User: The target is DUF1488 domain-containing protein, from Shewanella; the sequence shown may be one domain of it.
Target sequence: MNQSIIFTDIVEWDEALKQVYLIVQVQGVNVSCFIKPAIIEKLTSTTIKNGTEALVAFEQVRFDIEDLAEALIESESFDEHGHIYIE
Starting nanobody, the first reference: QVQLVESGGGLVQPGGSLRLSCAASGITIRNKIVGWYRQAPGKQRELVARSFRNGSLVYADSVKGRFTISRDNDKSTVYLQMNSLKPEDTAVYYCNIVAVDVAGVTIDESWGQGTQVTVSS

Computed backbone of the complex, before any changes:
């Protein structure tokens, strides 16, 4: 069955938790997807020093991150708060 | 079985050019991150160039303006055009492919065996 998964343009850096978050619509409901810098660093082969660098690097590998997020959503791998973590 | 085979290395004078090729078998590269690394004797392996799925390219500062990474997705081949070569470019050059494995939710890496580039007068 085709799931309605829509990746939005809402992407921000969470300074307190040192991670990127992305809003994804799943069946019309907003779901927060949190991405640790370490996985972005592995995909880009770079070191991320701040939020600006994190967001620039994220955009280089957005398609790869979205593929991982889609796989997690399709396997219903949400935490107790309904969030997705990519780490 | 994934295999990456580099070719095109050799001995060249300073200021010369070489074009490295990396033939990939058992894998398609269209939706993959591809790159070149190098390792000089007694040094750690370092990134030279990387090509991303979105078309963006990244180069080490030491090679910017002299080296160009490219790919031919139909031939599953990655290239590195090296111009204005310097003795400090002497190294073994390795091809690298990085891909997301959605089934396992993992990141997979593949490496070639390397090709020697020697820049010497």
Every structure and every binding outcome discussed here is computed by a structure prediction model; none is measured in an assay.
The first mutation is V to L at position 102, in CDR3. What does V102 touch, and how does the mutant fare?

Model: V102 packs against the target's D67 and A71, on a helix. Predicted binding is strongly reduced, so the reference keeps V102. The model no longer settles on a dependable placement, which leaves no new contacts to read. Leucine is just as greasy but larger, so the likely problem is room: this spot may not accommodate the extra bulk.

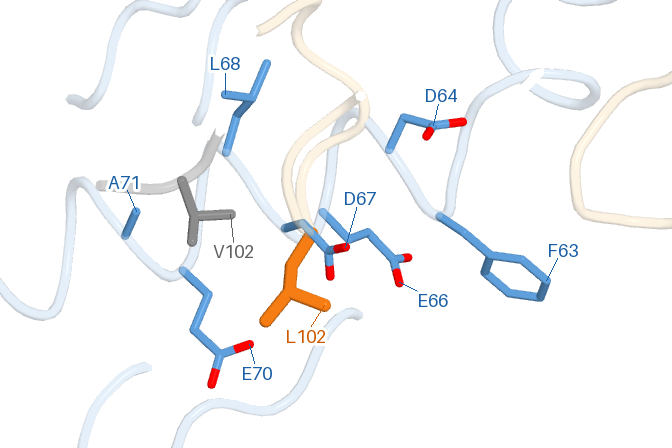
V to L at position 102, laid onto the reference pose, with the old side chain in gray, the new one in orange and target residues including D67 and A71 in blue. Here and below, any dashes link polar atoms that lie close in one sampled model; only those that persist from model to model count as bonds in the text.

User: Next, V to G at position 100, also in CDR3. What is V100 doing beforehand?

Model: V100 packs on the target's D64 and L68, one helical turn apart. With glycine there, computed binding goes down sharply, and V100 stays. Again no trustworthy pose emerges. Glycine has no side chain, so the hydrophobic contact with L68 is probably what is missed, though a more flexible loop could also contribute.

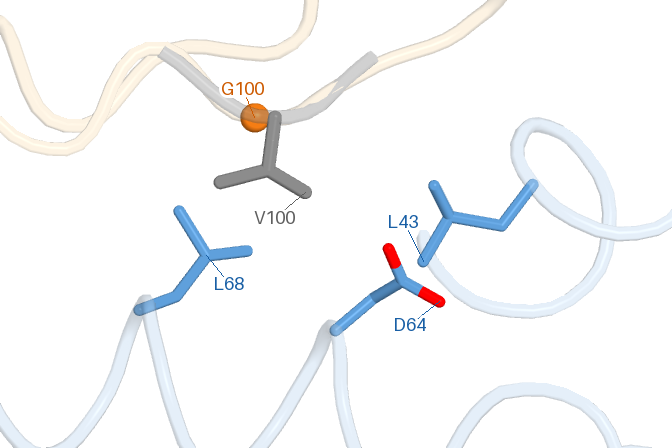
V to G at position 100, with the target's D64, L68 and L43.

User: Now V to L at position 105, further along CDR3. What does V105 contact?

Model: It packs on a single target residue, L72. This mutant is computed to be favorable, a clear gain, and L105 enters the reference. The listed contact is the same as before: L105 still packs on L72. The larger hydrophobic side chain may simply cover that leucine better.

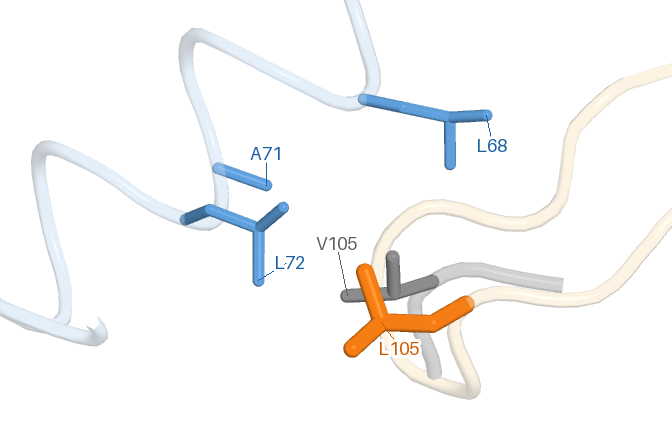
V to L at position 105, with the target's L68, A71 and L72.

User: With L105 in the reference, take I to V at position 107. Which target residues does I107 meet?

Model: I107 sits against I39, K42 and L43 of the target. Predicted binding is essentially unchanged, and the reference keeps I107. V107 packs on the same three residues, and the binder's V100 also gains packing on L43. Both side chains are branched and hydrophobic, so the slightly smaller one seems to serve equally well.

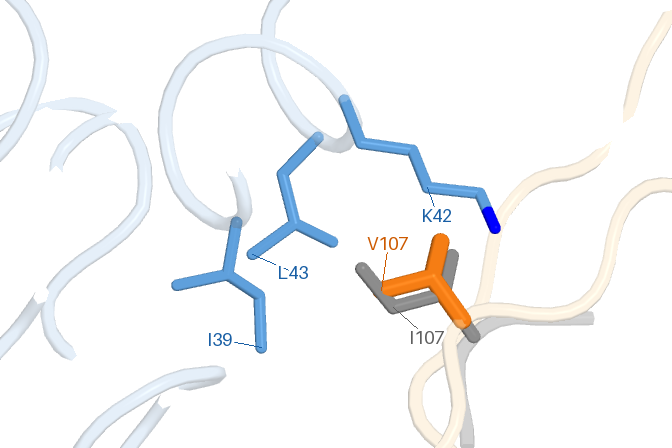
I to V at position 107, with the target's I39, K42 and L43.

User: In CDR2, consider F to Y at position 52. What is the F52 ring resting on?

Model: It packs on the target's T44, Q60 and V61. The outcome is level with the reference, which stays with F52. Y52 makes the same three contacts. The aromatic ring is retained, and the added hydroxyl apparently neither helps nor hurts.

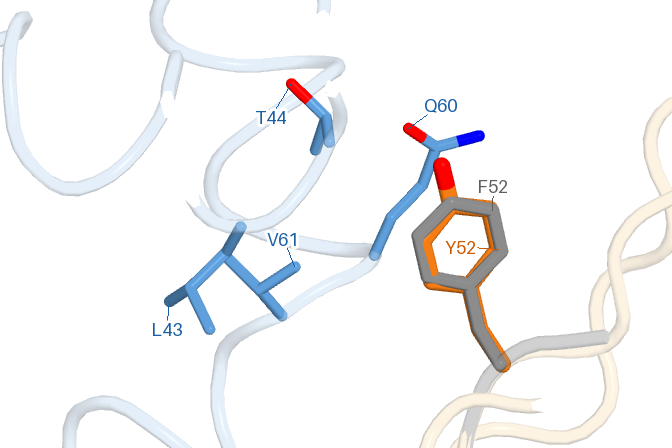
F to Y at position 52, with the target's L43, T44, Q60 and V61.

User: Back to position 102, this time V to A. The old contacts are still D67 and A71?

Model: Yes, V102 still packs on those two target residues. The mutant is computed to be strongly unfavorable, and V102 remains. No reliable pose is found. Alanine is smaller than valine and leucine is larger, and both fail in the predictions, so this position appears sensitive to size in either direction.

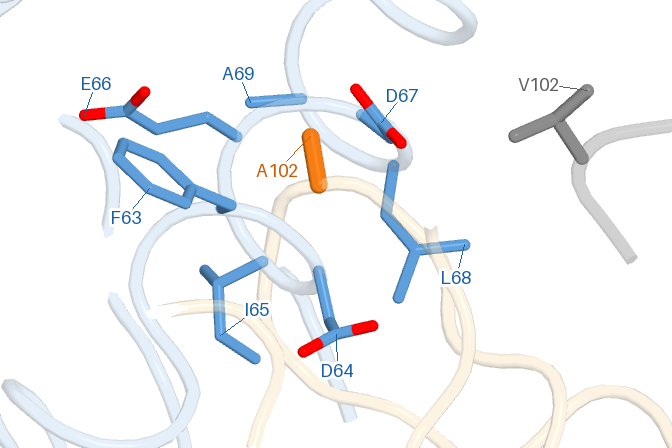
V to A at position 102, laid onto the reference pose, with nearby target residues including D64, D67 and L68.

User: What about R to K at position 50, in CDR2?

Model: In the current reference, R50 hydrogen-bonds to the target's S45, in a loop. Predicted binding is improved, and K50 is carried forward. Lysine keeps the hydrogen bond to S45 and also packs on T44. The positive charge is the same in both, so the extra packing is a plausible source of the gain.

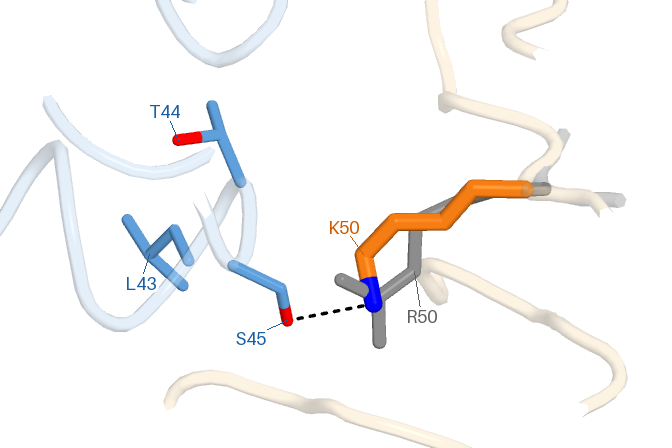
R to K at position 50, with the target's L43, T44 and S45.

User: The reference now has K50 and L105. In CDR1, try I to L at position 33. What does I33 touch?

Model: I33 packs on the target's L43. Computed binding goes down, and I33 stays. L33 makes only marginal contact with L43, V61 and D64, while the binder's V102 loses its packing on A71. The two side chains have equal size and greasiness, so their different branching is the likely cause.

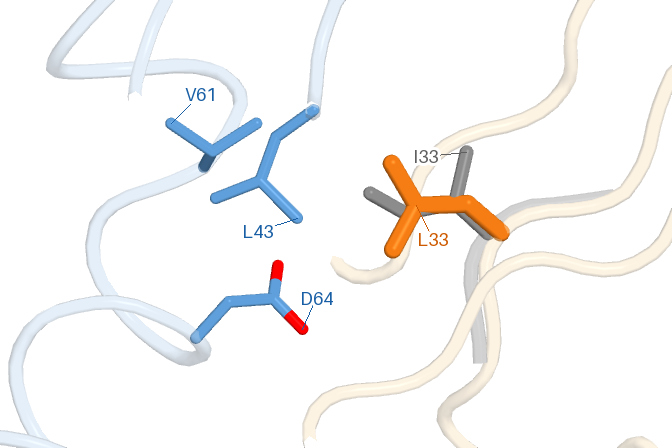
I to L at position 33, with the target's L43, V61 and D64.

User: This mutant carries three mutations: K to R at position 50, T to Q at position 106 and D to Y at position 108. What do the old residues do?

Model: K50 packs on the target's T44 and hydrogen-bonds to S45; T106 and D108, both in CDR3, have no lasting target contact. Together the changes are unfavorable, and none is kept. R50 holds S45 but loses T44, Q106 only grazes L68, Y108 finds nothing steady, and V102 loses A71. Undoing the earlier R to K gain would fit the drop, but the shares of the other two cannot be separated.

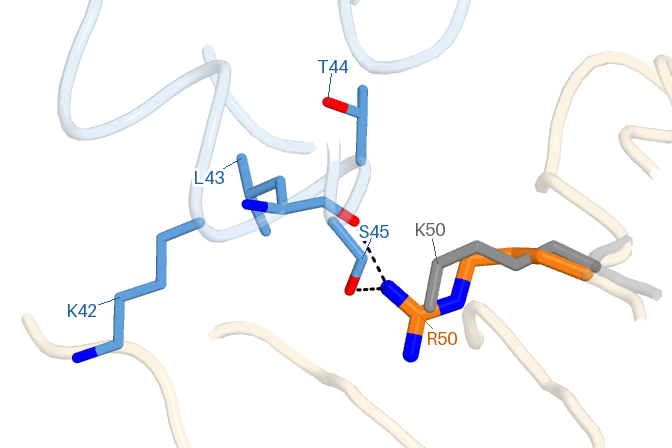
K to R at position 50, with the target's K42, L43, T44 and S45.

User: Another triple: F to T at position 52, V to Q at position 58 and V to H at position 100. What is being replaced?

Model: F52 packs on the target's T44, Q60 and V61; V58, in CDR2, makes slight contact with Q60; V100 packs on D64 and L68. Predicted binding is heavily reduced, and the reference is unchanged. The model gives no pose worth interpreting. All three mutations swap a hydrophobic side chain for a more polar one, which may cost packing, but no single one can be blamed.

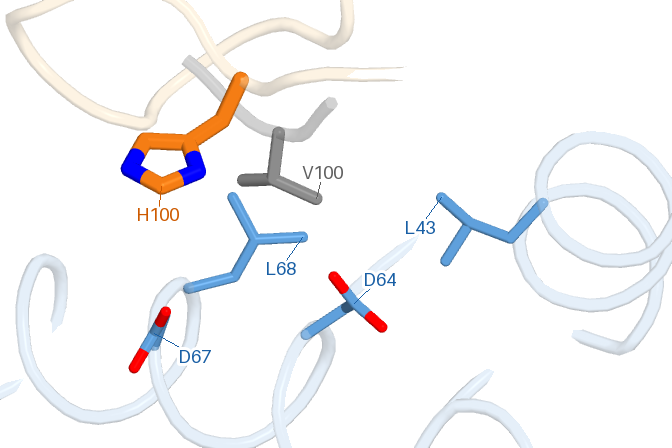
V to H at position 100, laid onto the reference pose, with the target's L43, D64, D67 and L68.

User: Next is R to K at position 53, in CDR2. What does R53 hold?

Model: R53 packs on the target's F63 and forms salt bridges with two acidic residues, D64 and D67. The mutant is computed to be far less favorable, so R53 stays. K53 still packs on F63 and pairs with D67, but the salt bridge to D64 is gone. Charge alone seems insufficient here; arginine's larger charged group is probably better able to serve both acids.

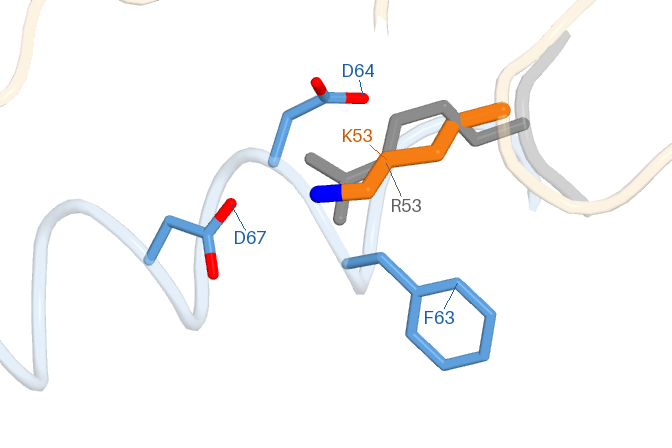
R to K at position 53, with the target's F63, D64 and D67.

User: Three together again: S to E at position 56, D to N at position 101 and I to V at position 107. What are the old contacts?

Model: S56, in CDR2, lightly touches the target's Q60; D101, in CDR3, has no steady contact; I107 packs on I39, K42 and L43. Predicted binding is improved, and all three mutations join the reference. E56 hydrogen-bonds to Q60 and packs on it, N101 grazes L68, and V107 keeps its three contacts. V100 gains L43, while N54 loses its packing on Q60. Since I to V at position 107 made no difference alone, E56 or N101 may matter more, but the trio is not separated.

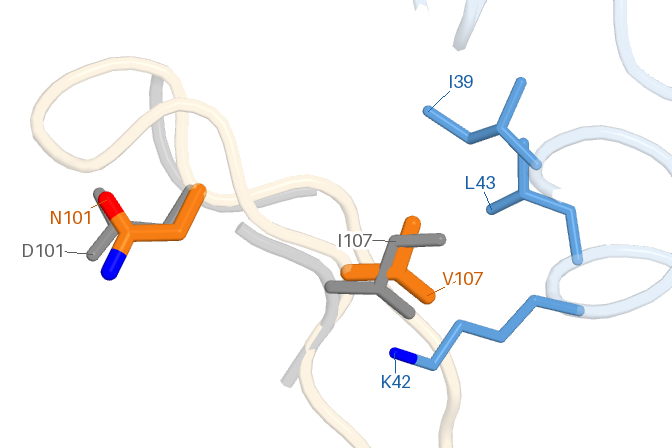
I to V at position 107 and D to N at position 101, with the target's I39, K42 and L43.

User: From that new reference, take F to D at position 52. F52 has the same partners?

Model: It does: the target's T44, Q60 and V61. Computed binding falls steeply, and F52 is retained. The binder has no dependable placement. Aspartate is small and charged, a poor replacement for an aromatic ring packed against V61.

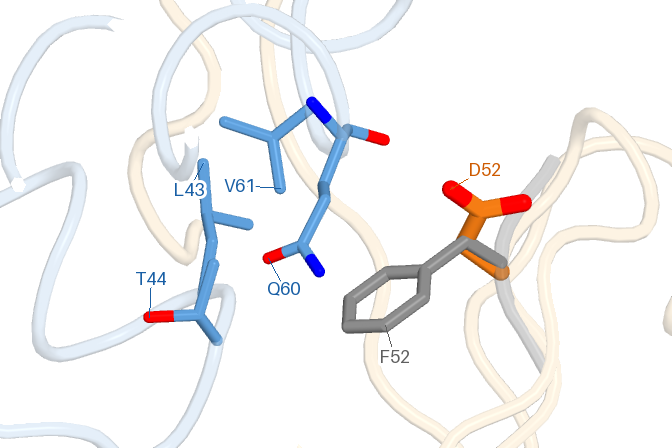
F to D at position 52, laid onto the reference pose, with the target's L43, T44, Q60 and V61.

User: Now K to R at position 50, V to I at position 58 and L to F at position 105, all at once. What do they replace?

Model: K50 packs on the target's T44 and hydrogen-bonds to S45, V58 brushes Q60, and L105 packs on L72. The combination is predicted to bind less well, and the reference stands. R50 hydrogen-bonds to S45 and to the backbone of T44, I58 still only brushes Q60, and F105 packs on A71 as well as L72. The contacts look no poorer, so they don't explain the decline, and the mutations cannot be judged individually.

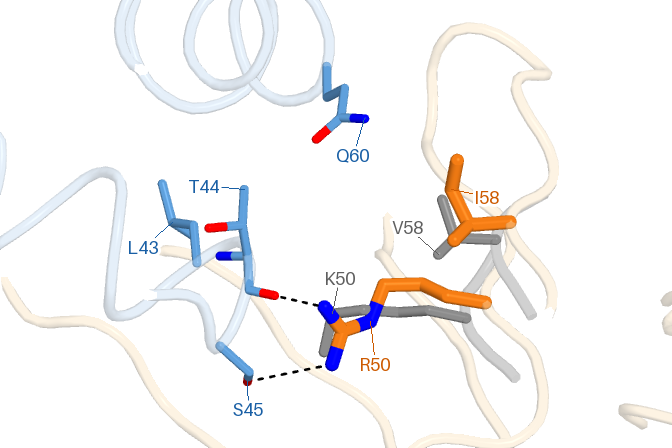
K to R at position 50 and V to I at position 58, with the target's L43, T44, S45 and Q60.

User: Position 105 alone, then: L to A. What is at stake?

Model: The packing of L105 on the target's L72. Predicted binding is reduced, and L105 stays. A105 loses L72 and has only a faint contact with L68. Alanine is probably too short to cover the hydrophobic patch that leucine reaches.

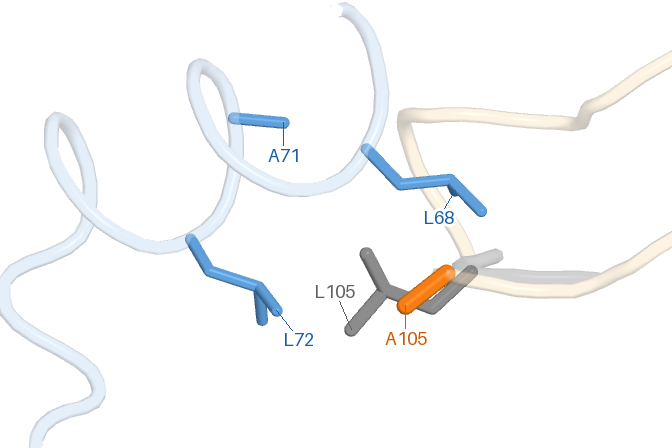
L to A at position 105, with the target's L68, A71 and L72.

User: And K to L at position 50?

Model: K50 packs on the target's T44 and hydrogen-bonds to S45. This mutant is computed to be strongly unfavorable, so K50 stays. No confident arrangement is found. Leucine can pack but carries no charge and cannot hydrogen-bond through its side chain, so losing the polar link to S45 is a likely reason.

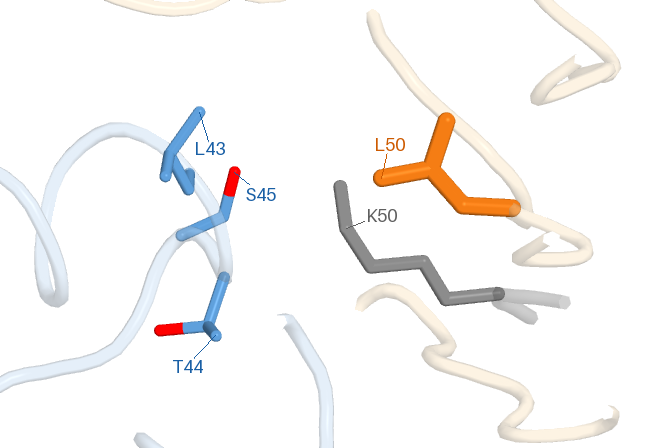
K to L at position 50, with the target's L43, T44 and S45.

User: Which design is the best overall, and what does this target want from a binder?

Model: The best is the reference carrying R to K at position 50, S to E at 56, D to N at 101, V to L at 105 and I to V at 107. Its predicted binding is far better than the starting design's.
Final sequence: QVQLVESGGGLVQPGGSLRLSCAASGITIRNKIVGWYRQAPGKQRELVAKSFRNGELVYADSVKGRFTISRDNDKSTVYLQMNSLKPEDTAVYYCNIVAVNVAGLTVDESWGQGTQVTVSS

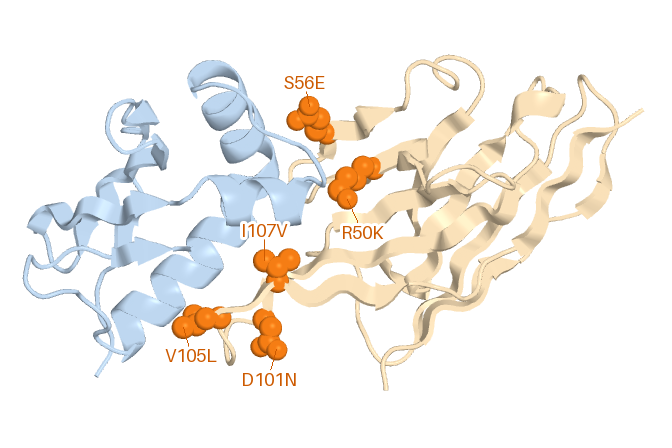
The whole final complex, with the target in pale blue, the binder in pale orange and the side chains that differ from the start as orange spheres.

The predictions favor a hydrophobic CDR3 beside a CDR2 that supplies charge and an aromatic ring. In CDR3, keep V at 102, since both larger L and smaller A fail. Keep V at 100: G fails alone, and H fails in a combination. Position 105 favors L over V or A, with F unresolved because it was only tried alongside other changes. Position 107 accepts I or V against I39, K42 and L43.

In CDR2, position 52 wants an aromatic ring, F or Y; D is strongly disfavored, and T appears only in a failed combination. R53 should stay, facing D64 and D67, where even K falls short. Position 50 favors K, which reaches both T44 and S45; R is second to it, and uncharged L is much worse. E56 offers Q60 a polar partner, but its benefit, like that of N101, is known only from the trio. In CDR1, I33 suits L43 better than L does.

Above all, avoid trimming or enlarging V102, removing the ring at 52, or giving up the positive charge at 50.